The target was ThiS from Vibrio, a small sulfur carrier protein of thiamine biosynthesis. Its site combined hydrophobic residues on beta strands, loops bearing acidic side chains, and the glycine-tipped C-terminal tail.

Target sequence: MQIKINDQTYSFEDGLTLSAVIDRQTLPQSGSVYALNEQIIPKVNWEKTPLKDGDEIALFQVIAGG

Starting antibody Fv: VH: EVQLVESGPSLVKPSQTLSLTCSVTGDSSINRAWNWIRKFPGNKLEFMGYIIGLGYTIYKPSLKSRISITRDTSKNQYFLQLNSVTAEDTATYYCAREHQGLYRRDNRIDYWGQGTSVTVSS VL: DIQMTQTTSSLSASLGDGITISCRASQDISNYLNWYQQKPDGTVKLLIYYASTLHSGVPSRFSGSGSGTDYSLTISNLEQEDIATYFCQQDNSLPYTFGGGTKLEIK

Here is the predicted structure of the unmutated complex.
Amino acid sequence: MQIKINDQTYSFEDGLTLSAVIDRQTLPQSGSVYALNEQIIPKVNWEKTPLKDGDEIALFQVIAGG
Amino acid sequence: EVQLVESGPSLVKPSQTLSLTCSVTGDSSINRAWNWIRKFPGNKLEFMGYIIGLGYTIYKPSLKSRISITRDTSKNQYFLQLNSVTAEDTATYYCAREHQGLYRRDNRIDYWGQGTSVTVSS
Amino acid sequence: DIQMTQTTSSLSASLGDGITISCRASQDISNYLNWYQQKPDGTVKLLIYYASTLHSGVPSRFSGSGSGTDYSLTISNLEQEDIATYFCQQDNSLPYTFGGGTKLEIK
Repeated sequence: MQIKINDQTYSFEDGLTLSAVIDRQTLPQSGSVYALNEQIIPKVNWEKTPLKDGDEIALFQVIAGG
Repeated sequence: EVQLVESGPSLVKPSQTLSLTCSVTGDSSINRAWNWIRKFPGNKLEFMGYIIGLGYTIYKPSLKSRISITRDTSKNQYFLQLNSVTAEDTATYYCAREHQGLYRRDNRIDYWGQGTSVTVSS
Repeated sequence: DIQMTQTTSSLSASLGDGITISCRASQDISNYLNWYQQKPDGTVKLLIYYASTLHSGVPSRFSGSGSGTDYSLTISNLEQEDIATYFCQQDNSLPYTFGGGTKLEIK
């Protein structure tokens, strides 16, 4: 399956969850917001959110306030 | 190709609300933060706040009681409101696009508008 | 808030020279330091991000260096188009903060 993460497209085997892609690509977990097809996915739901071909993940880095 | 254009009044009276529009062409990507930054007389730059593509806002704490940043995604426009202005709010106001990468080190403000000059005076 | 200091407010150099512009943070910013160029017509462009990464389309005569609290922008082989004011900015912590700028003039 082809998954877009921000501006780049990646290939993965079928059947991965959002948490599996985050782990596989070593993407940030703390201080980050993930959206799947423009819908925010809370961290508690990452491991139970399946991905499919053509899905778009948007990742935002929350910078700690000073 | 990516263009940001600020628009709004050039003169605002004290105690009124300053309202500005940032019109964006050439980009509709969601992984952006849309910044408002102002430049005071004497060339001091100040970050005011941003709105991300999902609609969440971050404001500079000292402005938080007076500032509102909103969006109209159908028009690809972003709005700044600054309430209860004084002469100290006289500045050139910029909107600026921030790219949000996969890793924090790839984040950067990569496009700026030309700026719009606002004077607060009676 | 993190204070960003550019102690040199203006400098003058000749075409073909190299110059270095300094920027100091009031605390460690872990290379979250960006450089911008503002031309006399007001146009602002990103030059360098993450202390040393050259932004796409920026000439290789621009380079960034530094770590911790001390950062520098180096411009080699100065050209007429380099007449501008240069700002550093940290994005280690919110609110983002900027240096006071360094105006470059070419004789």

Numbering runs sequentially along each chain. All structures and effects on binding were computational predictions, and none was measured in an experiment.

## Step 1: heavy Ile30Gln

Heavy Ile30Gln, in CDR-H1, ranked lower than the starting sequence. Isoleucine had rested against target Ala58, and with glutamine the complex could not be modeled reliably. Losing that hydrophobic contact may have been costly here, and the change was dropped.

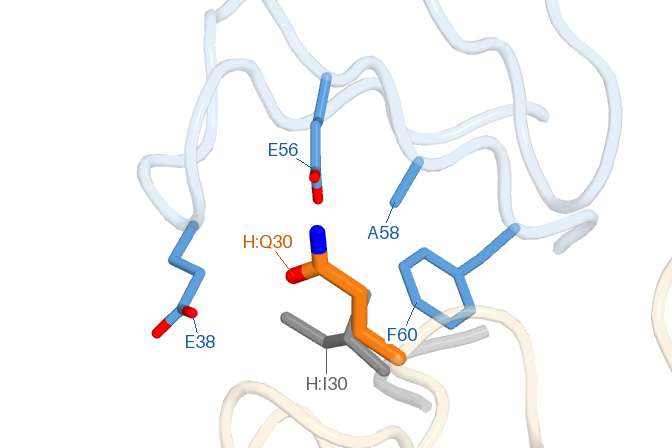
Heavy Ile30Gln near target Glu38, Glu56, Ala58 and Phe60, with the old side chain gray, the new one orange and target residues blue. Each close-up shows one of several predicted models, with close polar atoms joined by dashes; the text goes by what most predictions agree on, which may be fewer bonds.

## Step 2: heavy Ile30Gln, Leu54Lys and Gly101Ala

Combining heavy Ile30Gln, Leu54Lys and Gly101Ala had a positive predicted effect. Gln30 lay against target Asn37, Glu38 and Glu56 and hydrogen-bonded to the Glu38 backbone. In CDR-H2, Leu54 had covered target Ala35, Glu38, Ile40 and Phe60, whereas Lys54 contacted Glu38 and formed a backbone-to-backbone hydrogen bond with it. Ala101 in CDR-H3, like the glycine, only grazed the target.

Heavy framework Arg71 gained a salt bridge to target Glu38, while heavy Arg32 lost its bridge to target Asp7. Heavy Leu102 traded target Leu27 for Gln8, and heavy Tyr103 lost its bond to the target Gln25 backbone. Polar partners plausibly suited the acidic loop, though no single change could be credited. This became the parent sequence.

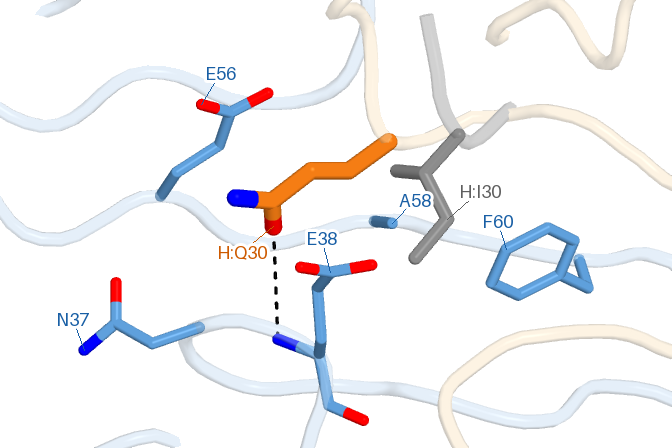
Heavy Ile30Gln with target Asn37, Glu38, Glu56, Ala58 and Phe60.

## Step 3: heavy Tyr50Ile, Leu102Phe and Arg104Tyr

With heavy Tyr50Ile, Leu102Phe and Arg104Tyr, the design ranked far lower. In the parent sequence, Tyr50 in CDR-H2 brushed target Val62. In CDR-H3, Leu102 contacted target Asn6 and Gln8 and made a backbone hydrogen bond to Gln61, while Arg104 lay against target Ile63. No dependable binding geometry emerged. The new rings may have fitted poorly, but blame could not be divided, and none was kept.

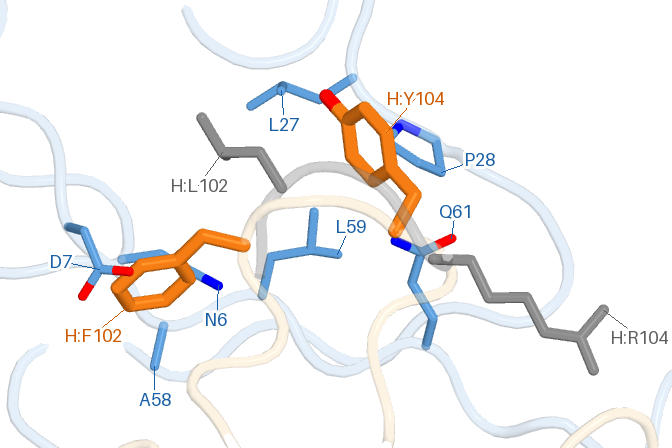
Heavy Leu102Phe and Arg104Tyr, overlaid on the earlier design's pose, with target residues including Asn6, Leu27 and Gln61.

## Step 4: heavy Ala33Trp

Heavy Ala33Trp was expected to be a much weaker binder. This CDR-H1 alanine just reached target Phe60, and the variant could not be placed confidently on the target. There was probably no room for an indole, so alanine stayed.

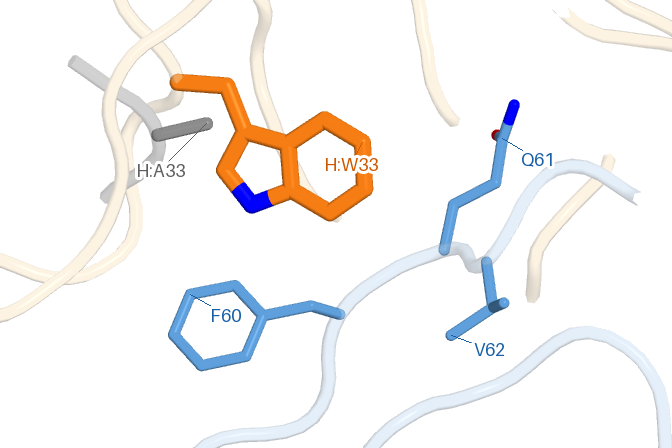
Heavy Ala33Trp beside target Phe60, Gln61 and Val62.

## Step 5: heavy Ser28Lys

The predicted effect of heavy Ser28Lys was neutral. Neither residue made lasting target contact from this CDR-H1 position, so the added charge apparently found no partner. Serine remained.

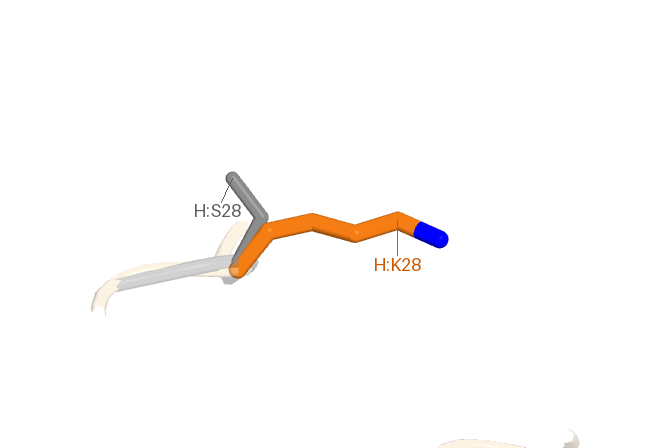
Heavy Ser28Lys, with no target residue close enough to draw.

## Step 6: heavy Asn107Gln

Heavy Asn107Gln had a strongly negative predicted effect. The CDR-H3 asparagine only skimmed target Gln61, yet one extra methylene left the docking uncertain. That faint contact did not explain the loss, although asparagine may have supported the loop's shape. It was retained.

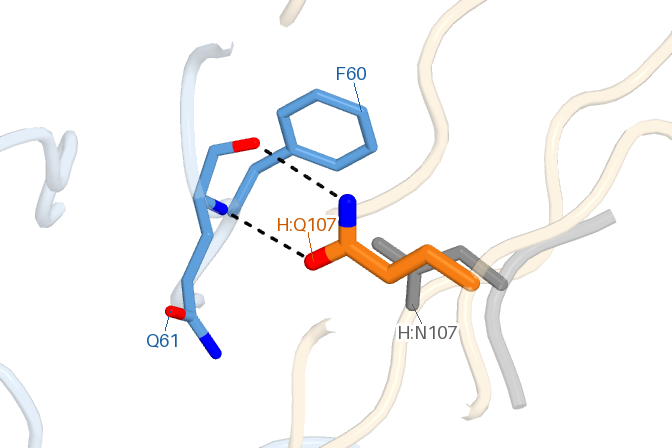
Heavy Asn107Gln near target Phe60 and Gln61.

## Step 7: heavy Tyr103Thr

Heavy Tyr103Thr ranked higher and entered the parent sequence. Both residues made only marginal contact with target Gln61 from CDR-H3, so contacts did not account for the gain. The ring had perhaps become dispensable after losing its hydrogen bond in step 2.

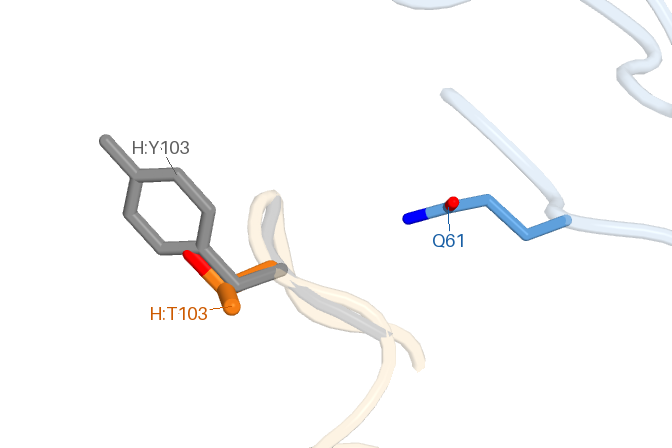
Heavy Tyr103Thr next to target Gln61.

## Step 8: heavy Gly55Asp

For heavy Gly55Asp, the predicted effect was positive. Neither residue consistently touched the target, which left the reason unclear. Aspartate tolerates some turn conformations that suit glycine and might have steadied CDR-H2. It was carried forward.

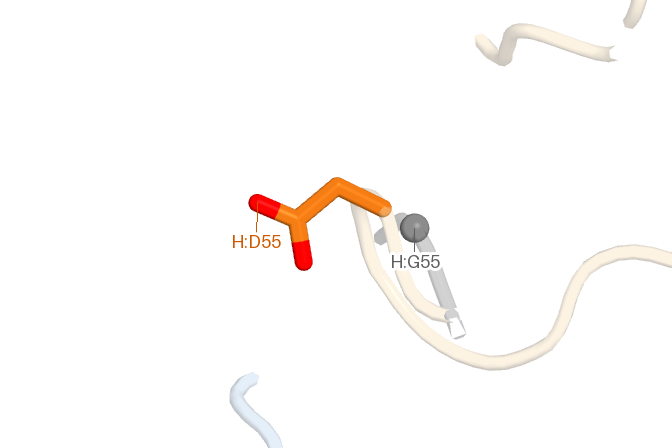
Heavy Gly55Asp, with no target residue in drawing range.

## Step 9: light His55Gln

Light His55Gln ranked level with the parent sequence. This CDR-L2 position had no persistent target contact before or after, consistent with the lack of effect. Histidine stayed.

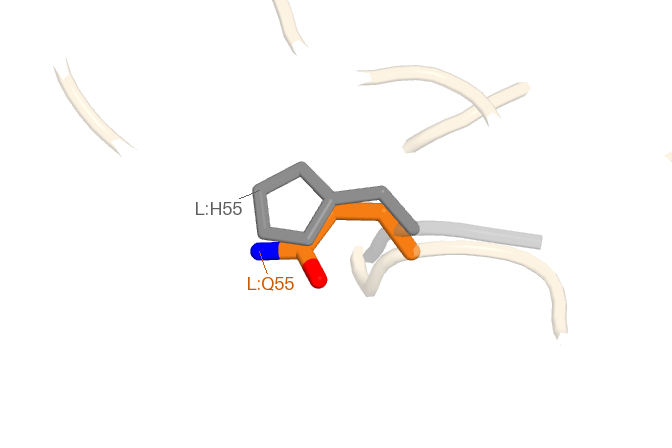
Light His55Gln, with no target residue near enough to show.

## Step 10: heavy Arg32Lys and Arg105Val, light Asp91Ser

Heavy Arg32Lys and Arg105Val with light Asp91Ser gave what was expected to be a stronger binder. Arg32 in CDR-H1 had grazed target Asp7 and Phe60, and lysine grazed only Phe60. Heavy position 105 in CDR-H3 and light position 91 in CDR-L3 had no stable target contacts in either form.

The larger differences lay elsewhere. Light Leu94 gained backbone-to-backbone hydrogen bonds with target Ile63 and Gly65, and heavy Leu102 picked up target Ile5 while losing its bond to Gln61. The changes may have acted indirectly, letting the loops settle against the tail. All three joined the parent sequence, their separate contributions unknown.

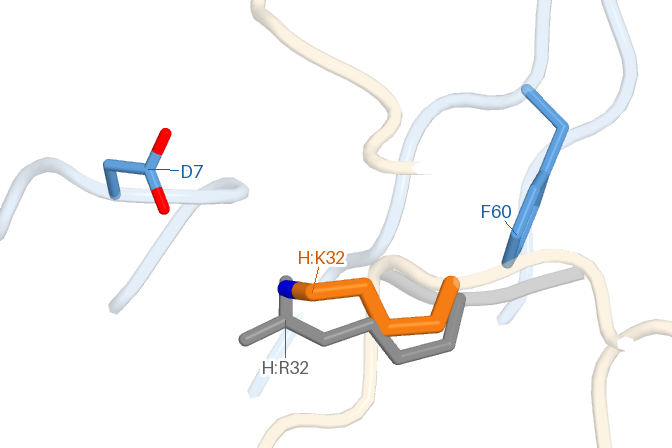
Heavy Arg32Lys with target Asp7 and Phe60.

## Step 11: heavy Lys32Val, Gly53His and Thr103Ser

The variant carrying heavy Lys32Val, Gly53His and Thr103Ser ranked much lower. Val32 and Ser103 kept their predecessors' faint contacts with target Phe60 and Gln61, respectively. Gly53 in CDR-H2 had skimmed target Glu38 and Phe60, whereas histidine bonded to the Glu38 backbone and pressed against Ile40.

Heavy Tyr56 gained target Val62, and heavy Leu102 regained its Gln61 bond. However, heavy Lys54 lost its backbone bond to target Glu38, heavy Asn31 its bond to target Asp7, and heavy Gln30 its packing against target Glu56. Histidine may have displaced its neighbors, though it was not tested alone. The set was discarded.

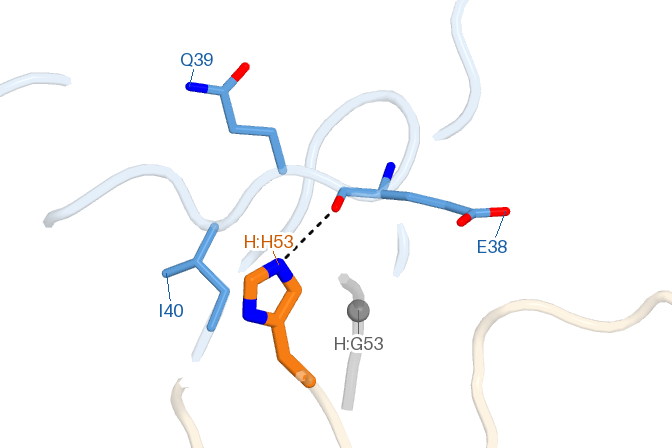
Heavy Gly53His against target Glu38, Gln39 and Ile40.

## Step 12: heavy Lys32Arg, Ile52Tyr and Thr103Tyr

Together, heavy Lys32Arg, Ile52Tyr and Thr103Tyr had a large negative predicted effect, and modeling found no convincing complex. Lys32 and Thr103 had been peripheral, but Ile52 in CDR-H2 had nestled against target Val33, Ile40 and Phe60. Since earlier parent sequences tolerated Arg32 and Tyr103, crowding by Tyr52 was the likeliest cause, though unproven. None was adopted.

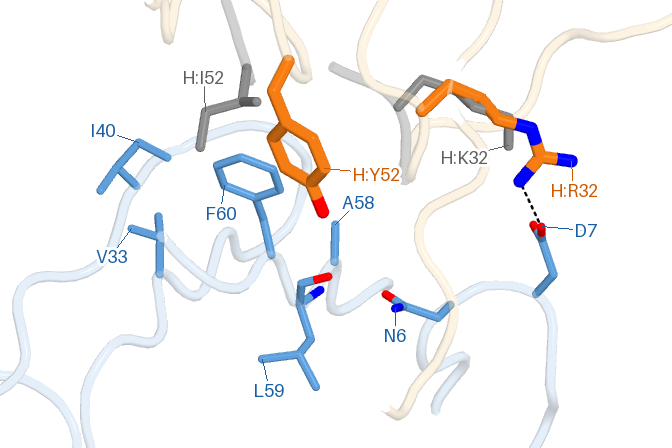
Heavy Ile52Tyr and Lys32Arg with target residues including Asp7, Val33, Ile40 and Phe60.

## Step 13: heavy Gln30Ile

Heavy Gln30Ile, a reversion, was expected to be a weaker binder. Isoleucine kept contact with target Glu38 and Glu56 and added Ala58, but could not supply glutamine's hydrogen bond to Glu56. Light Leu94 also lost its backbone bond to target Ile63. Glutamine stayed. Given step 1, its advantage evidently depended on the other changes acquired along the way.

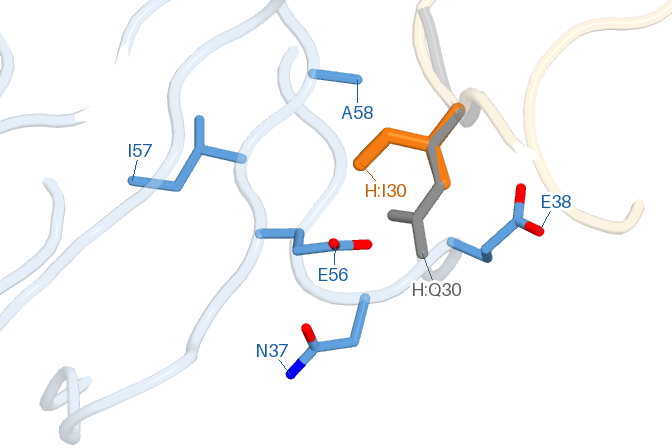
Heavy Gln30Ile among target Asn37, Glu38, Glu56, Ile57 and Ala58.

## Step 14: heavy Gly53Pro and Ile58Val, light Ser93Thr

Heavy Gly53Pro and Ile58Val plus light Ser93Thr ranked far below the parent sequence, with no trustworthy model of the complex. In CDR-H2, Gly53 had sat near target Glu38 and Phe60, and Ile58 against target Val62. Ser93 in CDR-L3 had brushed the target's tail from Ile63 to Gly65. Proline could have distorted CDR-H2, but the other changes may have contributed. All were dropped.

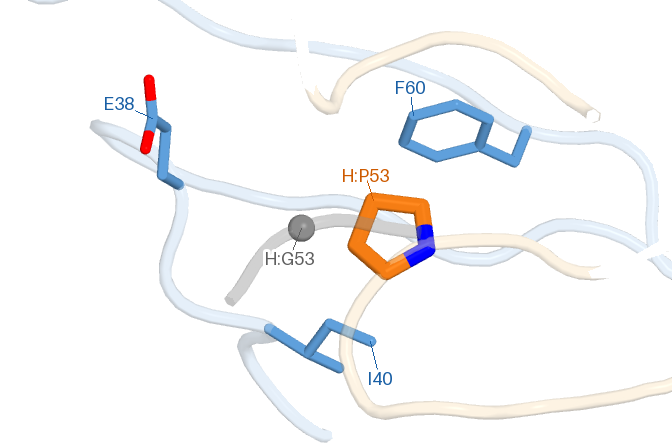
Heavy Gly53Pro near target Glu38, Ile40 and Phe60.

## Step 15: light Asn92Tyr

Light Asn92Tyr left the ranking essentially unchanged. The CDR-L3 asparagine grazed target Ile63 and tyrosine grazed Gly65 instead, so the ring seemingly found little to pack against. It was not kept.

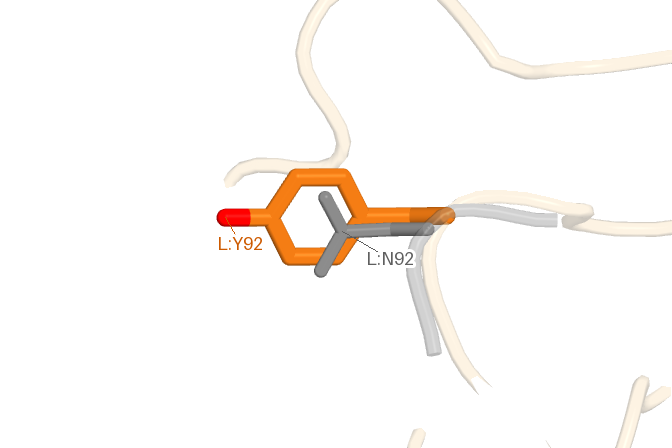
Light Asn92Tyr, with no target residue close enough to appear.

## The resulting design

The best design came from step 10 and ranked far higher than the start, with a confidently predicted interface. It carried heavy Ile30Gln, Arg32Lys, Leu54Lys, Gly55Asp, Gly101Ala, Tyr103Thr and Arg105Val, plus light Asp91Ser.

Final sequence: VH: EVQLVESGPSLVKPSQTLSLTCSVTGDSSQNKAWNWIRKFPGNKLEFMGYIIGKDYTIYKPSLKSRISITRDTSKNQYFLQLNSVTAEDTATYYCAREHQALTRVDNRIDYWGQGTSVTVSS VL: DIQMTQTTSSLSASLGDGITISCRASQDISNYLNWYQQKPDGTVKLLIYYASTLHSGVPSRFSGSGSGTDYSLTISNLEQEDIATYFCQQSNSLPYTFGGGTKLEIK

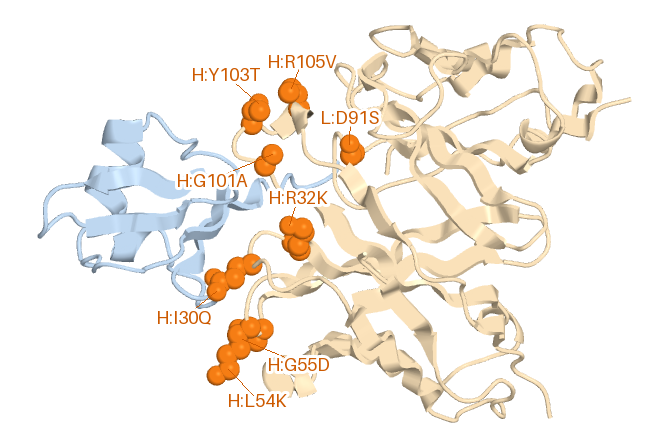
The whole final complex, target pale blue and binder pale orange, with side chains that differ from the start as orange spheres.

## What the target wants

The predictions favored hydrophobic cover for target Val33, Ile40, Phe60 and Val62, supplied by heavy Ile52, Tyr56 and Ile58, with heavy Leu102 against target Ile5. Around this they favored polar partners for the acidic residues: heavy Gln30 for target Glu56, heavy Arg71 and the Lys54 backbone for target Glu38, and heavy Asn31 and His99 for target Asp7. Heavy Gln100 bridged target Asn6 and Gln61. The tail was held by backbone hydrogen bonds from light Leu94, whose side chain joined heavy Arg104 against target Ile63.

The predictions disfavored enlarging heavy Ala33 or Asn107, and also the combinations that replaced heavy Gly53 or put aromatics at heavy 52, 102 and 104. They preferred threonine to tyrosine at heavy 103 and aspartate to glycine at heavy 55, so positions with little target contact could still matter.